Stepwise mutation of an antibody Fv against a DM2 domain-containing protein

Target, DM2 domain-containing protein from Tetrabaena socialis (possibly one domain of it): MRRSIWEQDTQCAISDQLADFLHISRGTRISRVAVTRLINEYIKARNLRDPQDRYKILPDKGLADLFGATTGVTFFNYQKFLTAHFLSRPTIFQSRTVDR
Starting antibody Fv, heavy and light chains: VH: QVQLVESGPEMRKPGESLKISCKTSGYTFTDYYIAWVRQLPGKGLQWMGIIDPADSETRYHPSVQGHVTMSTDSSLTTAYLQWSSLKASDTGIYYCARGDGFQDFGPAMGSWGQGTLVTVSS VL: DIQLTQSPDSLAVSLGERATINCKSSQSLLNEDLELDALAWYQHKSGQPPKLLFFWAPGRNSGVSDRFSGSGSGTDFTLTIDNLQAEDVALYYCQHYLNFPFNFGQGTKLEIK

Modelled complex:
């Protein structure tokens, strides 16, 4: 049984732009949690955090193009910029995680 | 304009049934979950559970599991909390609230109903 | 289940001074996938619904005064109110949303000394 809404692994259709950004094949289905992990790895690898505010993101060109935003991007809010790239809505639960 | 408007105050005797409502507007009902939070006399806030209107999936706090039922009606953009048999200890204020999972607040509750007072006494 | 313990249960602070409220979790609230602590703070005044102050620990909700700040990580979190005003008299709650159930702390009553 799921303990949190963050344990869902619902695979979603994603935009071609997001698939290209992640370097995965177009048409690949992937969960929002997995995308978030890959985006956070990208941010870390390219040192895109503000050195004065660890929660603030300073997007490079690639990430800014993906988000459609260059300012006001934070770890608190960047999920809203990803929503347009998910072509089906992920649920907060998996209906098949209940067992007993 | 996100609004959650709860049904009015209720007075009941122990053993009676009750269904209270939370009418939402100003957003797409199935995009967000609805939480219920109560405050019993002399107590703090207690999270009671959540429901996802998109598929009716629910989770209850163990202290209310089997005692209350959460439901939704998407055509009316309304969430419900109901008891089949009220207890005097159910007296309190019941809030509905909206959370979004993956958006700005995560599961934190940024929009609240005004509260429904439920009084259960002999 | 994750339990939240606030301290103190109540406090009285003079106008213009700083109030500090602590919230301790029985286990880490870090969501490792999001790299954020799943903790919120609420203000609850009599006769009103609760008001969200902070989410993801220090994330400020729109309309919340700069006098308020949220801090901490892992298991230890703090709500700080600088330059205390009369309108800040309320109950304050932390809440986690890491794993079900999403328990609140027991609350802290803030009064003017």
């Amino acid at each position: 049984m799921r303990r949190s809404i963050w344990e869902q692994d619902t695979q979603c259709a994603i935009s071609d732009q997001l698939a290209d950004f992640l370097h995965i094949s177009r048409g690949t289905r992937i969960s929002r949690v997995a995308v978030t992990r890959l985006i956070n790895e990208y941010i870390k690898a390219r040192n895109l955090r503000d050195p004065q505010d660890r929660y603030k993101i300073l997007p490079d060109k690639g990430l800014a193009d993906l988000f459609g935003a260059t300012t006001g991007v934070t770890f608190f809010n960047y999920q809203k910029f990803l929503t347009a790239h998910f072509l089906s809505r992920p649920t907060i639960f998996q209906s098949r995680t209940v067992d007993r | 304009q996100v609004q959650l408007v709860e049904s009015g105050p209720e007075m009941r005797k122990p053993g009676e049934s009750l269904k209270i409502s939370c009418k939402t507007s100003g957003y797409t009902f199935t995009d967000y979950y609805i939480a219920w939070v109560r405050q019993l006399p002399g107590k703090g806030l207690q999270w009671m559970g959540i429901i996802d209107p998109a598929d009716s999936e629910t989770r209850y706090h163990p202290s209310v599991q089997g005692h209350v039922t959460m439901s939704t009606d998407s055509s009316l953009t309304t969430a419900y909390l109901q008891w089949s048999s009220l207890k005097a200890s159910d007296t309190g204020i019941y809030y509905c609230a909206r959370g979004d999972g993956f958006q700005d607040f995560g599961p934190a509750m940024g929009s609240w109903g005004q509260g429904t007072l439920v009084t259960v006494s002999s | 289940d994750i339990q939240l313990t606030q301290s103190p249960d109540s406090l009285a602070v003079s106008l213009g001074e700083r109030a500090t409220i602590n919230c301790k979790s029985s286990q880490s609230l870090l969501n490792e996938d999001l790299e954020l602590d799943a903790l919120a703070w609420y203000q609850h005044k009599s006769g009103q619904p609760p008001k969200l102050l902070f989410f993801w620990a220090p994330g400020r909700n729109s309309g919340v005064s700069d006098r308020f700040s949220g801090s901490g990580s892992g298991t230890d979190f703090t709500l700080t109110i600088d330059n205390l005003q009369a309108e800040d008299v309320a109950l304050y709650y932390c809440q986690h949303y890491l794993n079900f159930p999403f328990n609140f702390g027991q609350g802290t009553k803030l009064e003017i000394k």

The labels "better" and "worse" in this document rest on computed interfaces, not on measured binding, and the structures are computed too. Residues are numbered sequentially along each chain. Both antibody chains have a Phe102, so the chain is always given.

The site on the target combines greasy and positively charged surface. Its N-terminal loop, Arg2 to Trp6, lies against both chains. Helix residues Arg32, Val33, Thr36, Arg37, Asn40, Gln79 and Lys80 form a second face, and the loops add Arg49, Tyr55, Phe75, Phe76 and the stretch from Arg89 to Phe93. In the starting model, heavy Phe102 and light Leu34 and Trp56 rest on Trp6. Acidic binder residues meet the basic ones: heavy Asp52 pairs with Arg89, heavy Asp104 with Lys80, light Asp33 with Arg37 and light Glu35 with Arg49.

1. The first step is light Asn31→Thr, in CDR-L1. Asn31 lies against target Trp6. Honestly, the Asn31→Thr mutant looks like an improvement in the prediction, and it becomes the running best. Thr31 keeps the Trp6 contact. Elsewhere, heavy Tyr33 now reaches Phe93, while the light Glu35 salt bridge to Arg49 and the heavy Pro107 contact with Ile5 disappear. With gains and losses this mixed, the contacts don't explain the result.

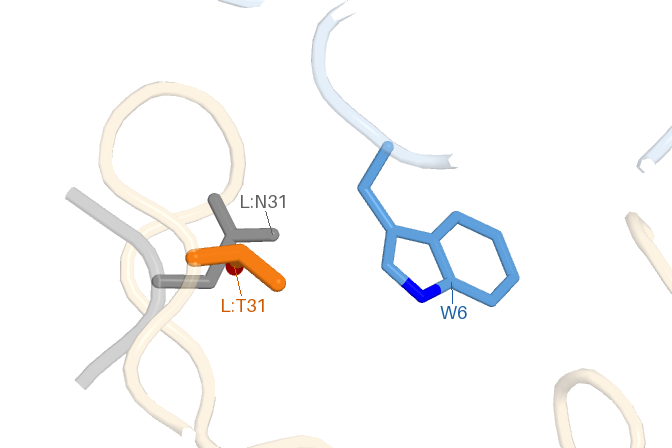
Close-up of light Asn31→Thr, with the old side chain in gray, the new one in orange and target Trp6 in blue. The close-ups each come from a single predicted structure, whose polar contacts are dashed; the text counts only contacts that most of the models share.

2. This step is heavy Asp52→Lys, in CDR-H2. Asp52 forms a salt bridge with target Arg89 and also packs against Phe93. Predicted affinity class for heavy Asp52→Lys: severely compromised. The running best keeps Asp52. Lys52 hydrogen-bonds to Thr91 instead, and heavy Asp31 picks up a salt bridge with Arg89, but heavy Tyr33 loses its hydrogen bond to the backbone of Ile92. The likely reason is charge: a lysine sits poorly beside an arginine that had an acidic partner.

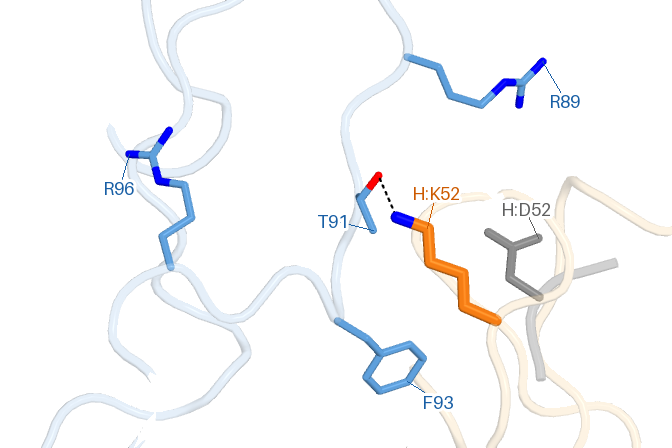
Close-up of heavy Asp52→Lys, with target Arg89, Thr91, Phe93 and Arg96.

3. Next comes heavy Phe102→Glu, in CDR-H3. Phe102 covers target Trp6, Arg32, Pro90 and Thr91. With heavy Phe102→Glu, the predicted affinity of the binder for the target falls a long way, so the mutation is dropped. Glu102 holds no lasting contact with the target, and the modelled binder shifts on the surface. The heavy Asp104 salt bridge with Lys80 goes too. Probably a charged side chain cannot replace an aromatic ring against this largely nonpolar patch.

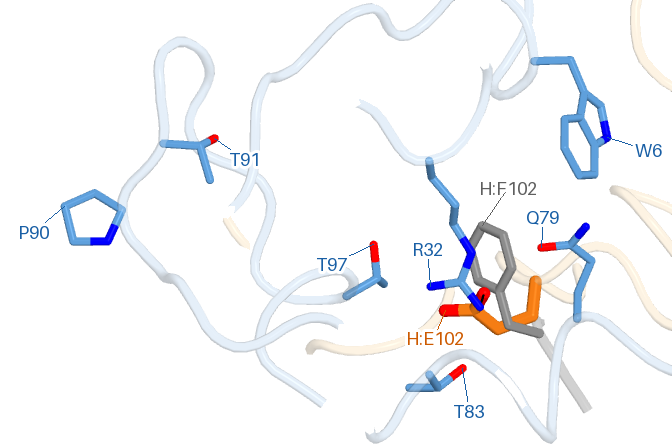
Close-up of heavy Phe102→Glu, with target residues including Trp6, Arg32, Pro90 and Thr91.

4. The mutation here is heavy Glu57→Asn, in CDR-H2. Glu57 packs against target Phe93. Once Glu57→Asn is made, the modelled interaction with the target is preserved much as in the running best, which stays unchanged. Asn57 packs on Phe93 just as the glutamate did. The likely reading is that the contact needs neither the negative charge nor the extra length of Glu.

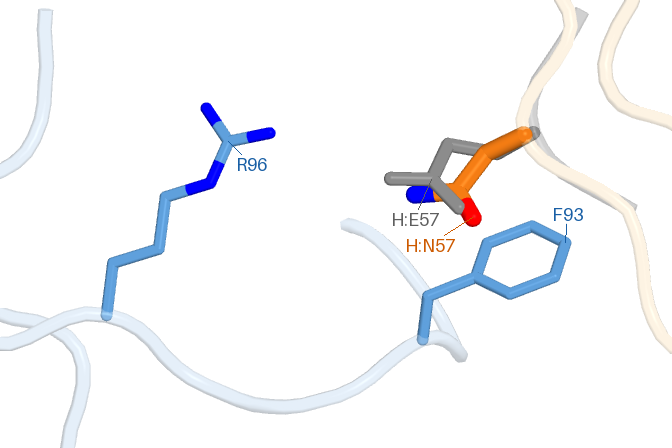
Close-up of heavy Glu57→Asn, with target Phe93 and Arg96.

5. This step is light Phe102→Tyr, in CDR-L3. Light Phe102 packs on target Ile5 and Ile92. The light Phe102→Tyr variant is expected to bind the target far less tightly than the running best, and it is set aside. Tyr102 only grazes Ser4 and Ile5, and the modelled pose moves. Heavy Tyr33 loses its contact with Phe93 and its hydrogen bond to the Ile92 backbone. The ring is still there, so the added hydroxyl is the likely problem: it puts a polar group where the phenylalanine met two isoleucines.

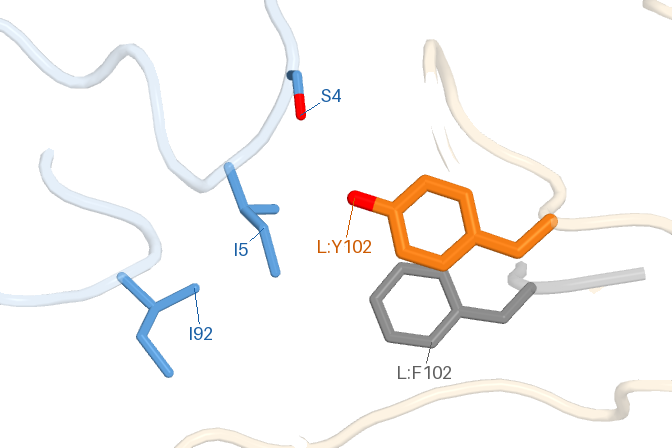
Close-up of light Phe102→Tyr, with target Ser4, Ile5 and Ile92.

6. Now heavy Tyr33→Asn, in CDR-H1. Tyr33 hydrogen-bonds to the backbone of target Ile92 and packs on Ile92 and Phe93. Carrying heavy Tyr33→Asn, the binder is predicted to attach to the target with about equal firmness, and Tyr33 stays in the running best. Asn33 makes only slight contact with Ile92 and Phe93. So much lost contact would suggest a penalty, and the model gives no clear reason why none appears.

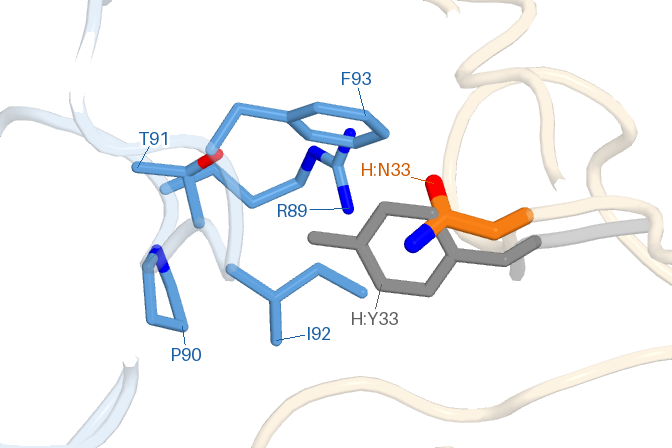
Close-up of heavy Tyr33→Asn, with target Arg89, Pro90, Thr91, Ile92 and Phe93.

7. This step is light Tyr97→Phe, in CDR-L3. Tyr97 packs on target Trp6, and its own backbone hydrogen-bonds to the same residue. Honestly, the Tyr97→Phe mutant looks like a wash in the prediction, and the running best is retained. Phe97 keeps both contacts. The ring and the backbone appear to do the work here, with the tyrosine hydroxyl adding little.

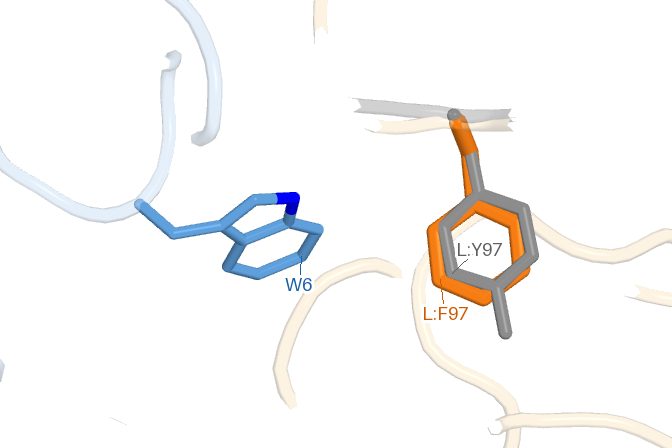
Close-up of light Tyr97→Phe, with target Trp6.

8. Here the mutation is light Gly59→Tyr, in CDR-L2. Gly59 has no side chain beyond a hydrogen and comes only marginally near target Phe76. Predicted affinity class for light Gly59→Tyr: severely compromised. Glycine stays. The model cannot place the mutant reliably, so there are no new contacts to interpret. Bulk is the likeliest cause, since a large ring has to fit where there was almost nothing.

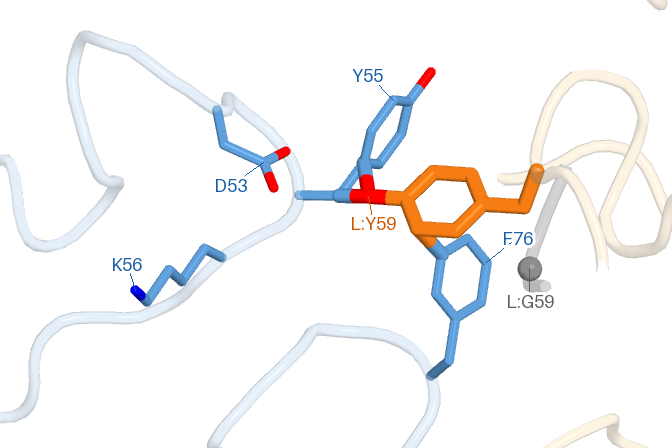
Close-up of light Gly59→Tyr, with target Asp53, Tyr55, Lys56 and Phe76.

9. Position 31 of the light chain returns with light Thr31→Asp. Thr31, carried since step 1, packs on target Trp6. With light Thr31→Asp, the predicted affinity of the binder for the target stays about where it was, and Thr31 is kept. Asp31 leaves Trp6 and hydrogen-bonds to Ser4 and to the backbone of Ile5, while light Gln27 gains a hydrogen bond to Arg3. Against that, heavy Pro107 and light Trp56 both lose Trp6. New polar contacts probably offset the lost packing.

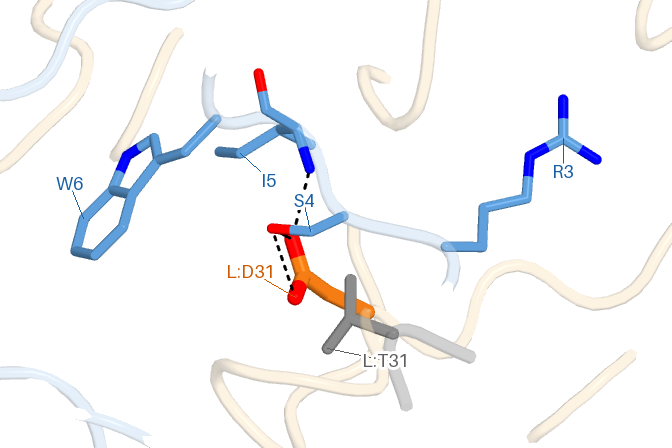
Close-up of light Thr31→Asp, with target Arg3, Ser4, Ile5 and Trp6.

10. This step is heavy Glu57→Tyr, the CDR-H2 position seen in step 4. Glu57 packs on target Phe93. Once heavy Glu57→Tyr is made, the predicted interaction with the target is badly undermined, and Glu57 remains. Tyr57 still packs on Phe93 and adds Arg96, but heavy Asp52 and Arg59 both lose Phe93, and heavy Tyr33 loses its hydrogen bond to the Ile92 backbone. The larger side chain probably crowds its neighbors, a problem the smaller Asn did not cause.

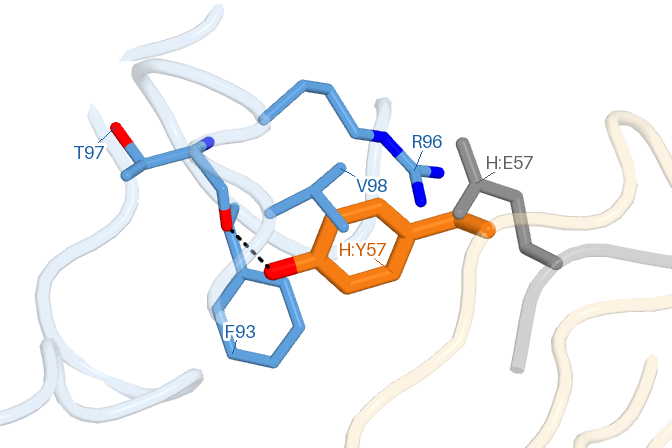
Close-up of heavy Glu57→Tyr, with target Phe93, Arg96, Thr97 and Val98.

11. The next mutation is heavy Gln103→Met, in CDR-H3. Gln103 has only passing contact with target Phe76 and Lys80. The Gln103→Met variant should, by prediction, bind the target about as well as the running best, which does not change. Met103 packs on Thr83, while light Phe55 lets go of Phe76. One modest contact seems to be traded for another, at a position that had little hold on the target to begin with.

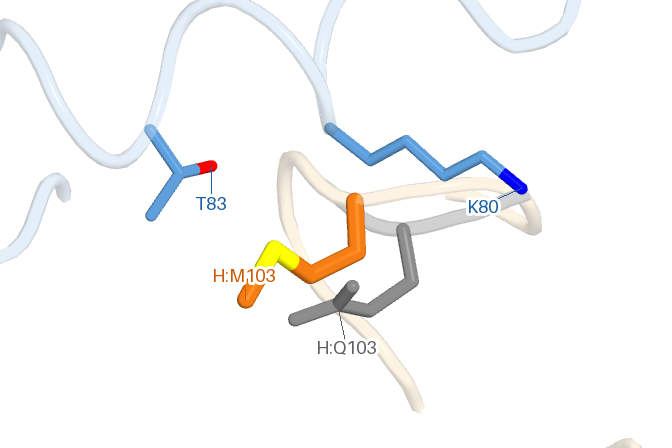
Close-up of heavy Gln103→Met, with target Lys80 and Thr83.

12. Heavy position 33 comes up again, this time as Tyr33→Phe. Tyr33 hydrogen-bonds to the backbone of target Ile92 and packs on Ile92 and Phe93. Carrying heavy Tyr33→Phe, the binder is predicted to attach to the target less firmly, so Tyr33 stays. Phe33 keeps the packing but, without a hydroxyl, cannot make the hydrogen bond. That loss is not a full explanation, because Asn33 in step 6 gave up the same bond and most of the packing without a predicted cost.

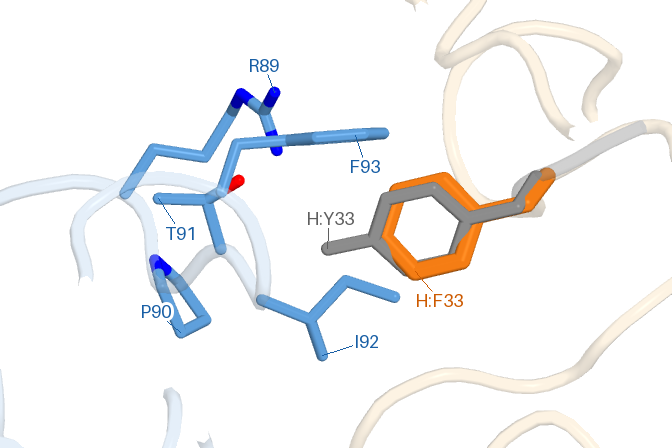
Close-up of heavy Tyr33→Phe, with target Arg89, Pro90, Thr91, Ile92 and Phe93.

13. This step is heavy Asp31→Arg, in CDR-H1. Asp31 lies at the edge of the interface, just touching target Arg89. Honestly, the heavy Asp31→Arg mutant looks like an improvement in the prediction, and it joins light Thr31 in the running best. Arg31 makes no lasting contact with the target. Simple charge would argue the other way, since an acid should suit Arg89 better than another arginine does. The contacts leave this gain unexplained.

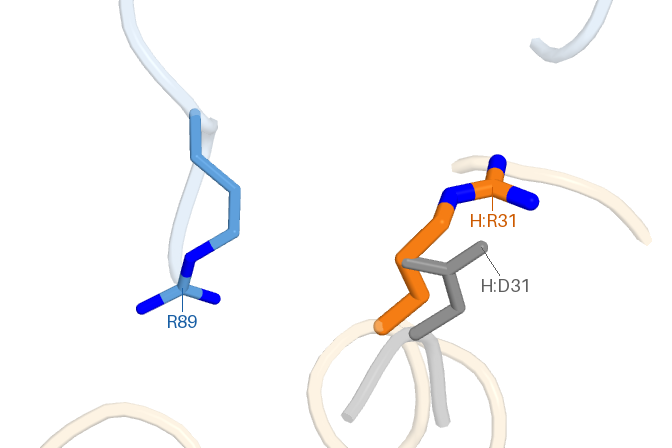
Close-up of heavy Asp31→Arg, with target Arg89.

14. Here the mutation is light Ala38→Asp, at the end of CDR-L1. Ala38 makes slight contact with target Trp6. Predicted affinity class for light Ala38→Asp: compromised. Alanine is kept. Asp38 gains a hydrogen bond to Trp6, and light Glu35 recovers its salt bridge with Arg49, yet the backbone hydrogen bond from light Tyr97 to Trp6 is lost, along with the light Asn99 contact with Ser4. Placing a charged group beside Trp6 probably disturbs more than its new hydrogen bond repays.

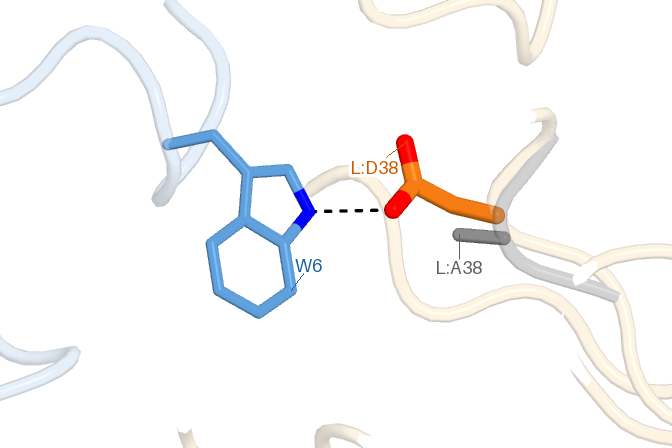
Close-up of light Ala38→Asp, with target Trp6.

15. This step is light Leu34→Tyr, in CDR-L1. Leu34 packs on target Trp6 and Thr36. With light Leu34→Tyr, the predicted affinity of the binder for the target rises, and Tyr34 enters the running best. Tyr34 keeps both contacts and adds Val33 and Gln79. Light Glu35 regains its salt bridge with Arg49, and light Asn99 hydrogen-bonds to the backbone of Arg3. The larger aromatic side chain likely helps by covering more of this mixed surface.

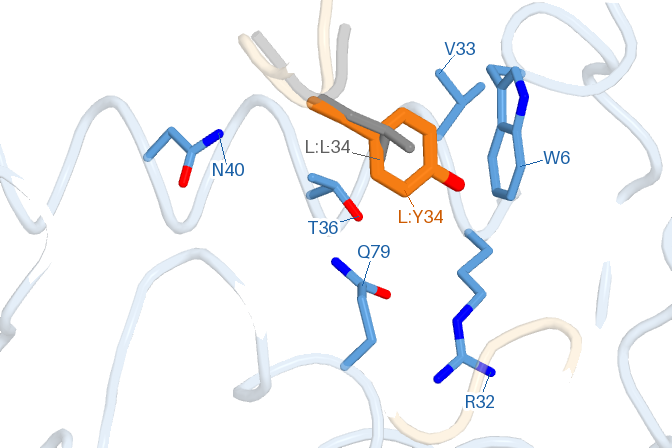
Close-up of light Leu34→Tyr, with target Trp6, Arg32, Val33, Thr36, Asn40 and Gln79.

16. Heavy Glu57→Asn is made again, now on the updated running best. Glu57 still packs on target Phe93. Once this mutation is made, the modelled interaction with the target is again preserved about as in the running best, which keeps Glu57. Asn57 packs on Phe93 as before. The match with step 4 suggests that the tolerance for Asn does not depend on the changes at heavy 31 and light 34.

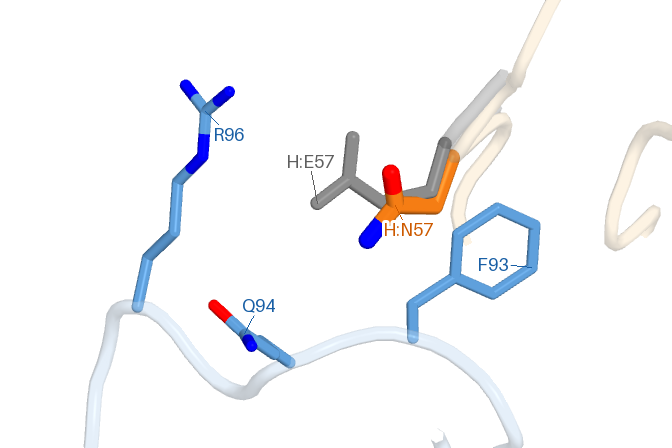
Close-up of heavy Glu57→Asn in the later background, with target Phe93, Gln94 and Arg96.

17. This step is light Leu36→Val, in CDR-L1. Leu36 packs on target Tyr55, Phe75 and Phe76. The Leu36→Val variant should, by prediction, bind the target about as well as the running best, and Leu36 is retained. The shorter Val36 loses Tyr55 but keeps both phenylalanines. Light Glu35 now packs on Phe75, though the heavy Asp104 salt bridge with Lys80 is gone. A smaller greasy side chain seems to be enough here.

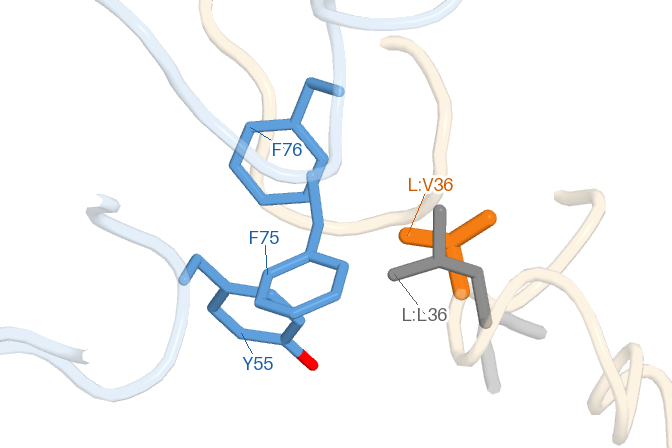
Close-up of light Leu36→Val, with target Tyr55, Phe75 and Phe76.

18. Light Tyr97→Phe is also repeated on the updated running best. Tyr97 packs on target Trp6 and hydrogen-bonds to it through its backbone. Carrying Tyr97→Phe, the binder is predicted to attach to the target with about equal firmness, so Tyr97 stays. Phe97 again keeps both contacts, in line with step 7: the hydroxyl appears dispensable.

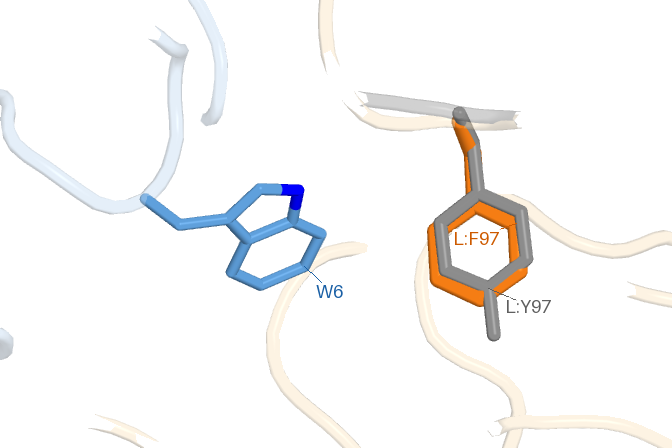
Close-up of light Tyr97→Phe in the later background, with target Trp6.

The overall best is therefore the running best from step 15, which carries light Asn31→Thr, heavy Asp31→Arg and light Leu34→Tyr. It is predicted to be far better than the starting design, and its modelled interface is a confident one.

Final antibody Fv, heavy and light chains: VH: QVQLVESGPEMRKPGESLKISCKTSGYTFTRYYIAWVRQLPGKGLQWMGIIDPADSETRYHPSVQGHVTMSTDSSLTTAYLQWSSLKASDTGIYYCARGDGFQDFGPAMGSWGQGTLVTVSS VL: DIQLTQSPDSLAVSLGERATINCKSSQSLLTEDYELDALAWYQHKSGQPPKLLFFWAPGRNSGVSDRFSGSGSGTDFTLTIDNLQAEDVALYYCQHYLNFPFNFGQGTKLEIK

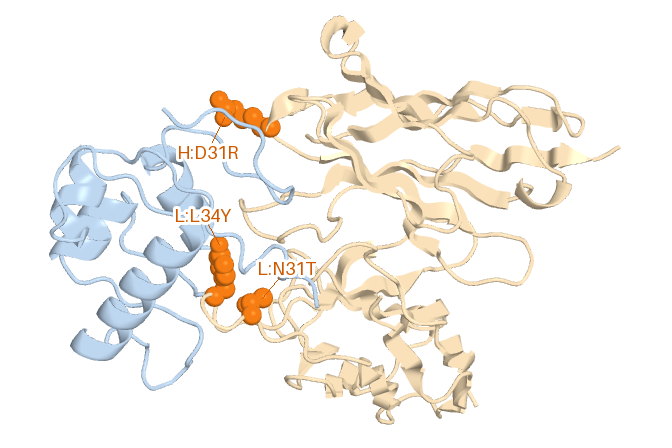
The whole final complex, with the target in pale blue, the binder in pale orange and the side chains that differ from the start as orange spheres.

What this target wants from a binder, as far as the predictions go, is aromatic cover over its greasy residues and negative charge kept for its arginines. Heavy 102 favors Phe over Glu, against Trp6 and Pro90. Light 102 favors Phe over Tyr, between Ile5 and Ile92, so even one added hydroxyl can matter. Light 34 favors Tyr over Leu, reaching across Trp6, Val33, Thr36 and Gln79. Heavy 52 favors an acid facing Arg89, and Lys there is strongly disfavored.

Other positions are more forgiving. Light 97 accepts Tyr or Phe against Trp6, light 36 accepts Leu or Val against the phenylalanines, and heavy 103 accepts Gln or Met. Heavy 57 accepts Glu or Asn on Phe93, but not the bulk of Tyr. Light 59 should stay Gly rather than take on a large ring, and light 38 does better as Ala than as Asp.

Some preferences come without a clear reason. Light 31 favors Thr over Asn, with Asp about level with Thr. Heavy 31 favors Arg over Asp despite making no lasting contact. Heavy 33 accepts Tyr or Asn but not Phe, which neither packing nor hydrogen bonding accounts for. The salt bridge from light Glu35 to Arg49 also comes and goes without tracking the outcome, so a single contact gained or lost is weak evidence. Light Asp33, paired with Arg37, was never varied; keeping it is a sensible default rather than a tested lesson.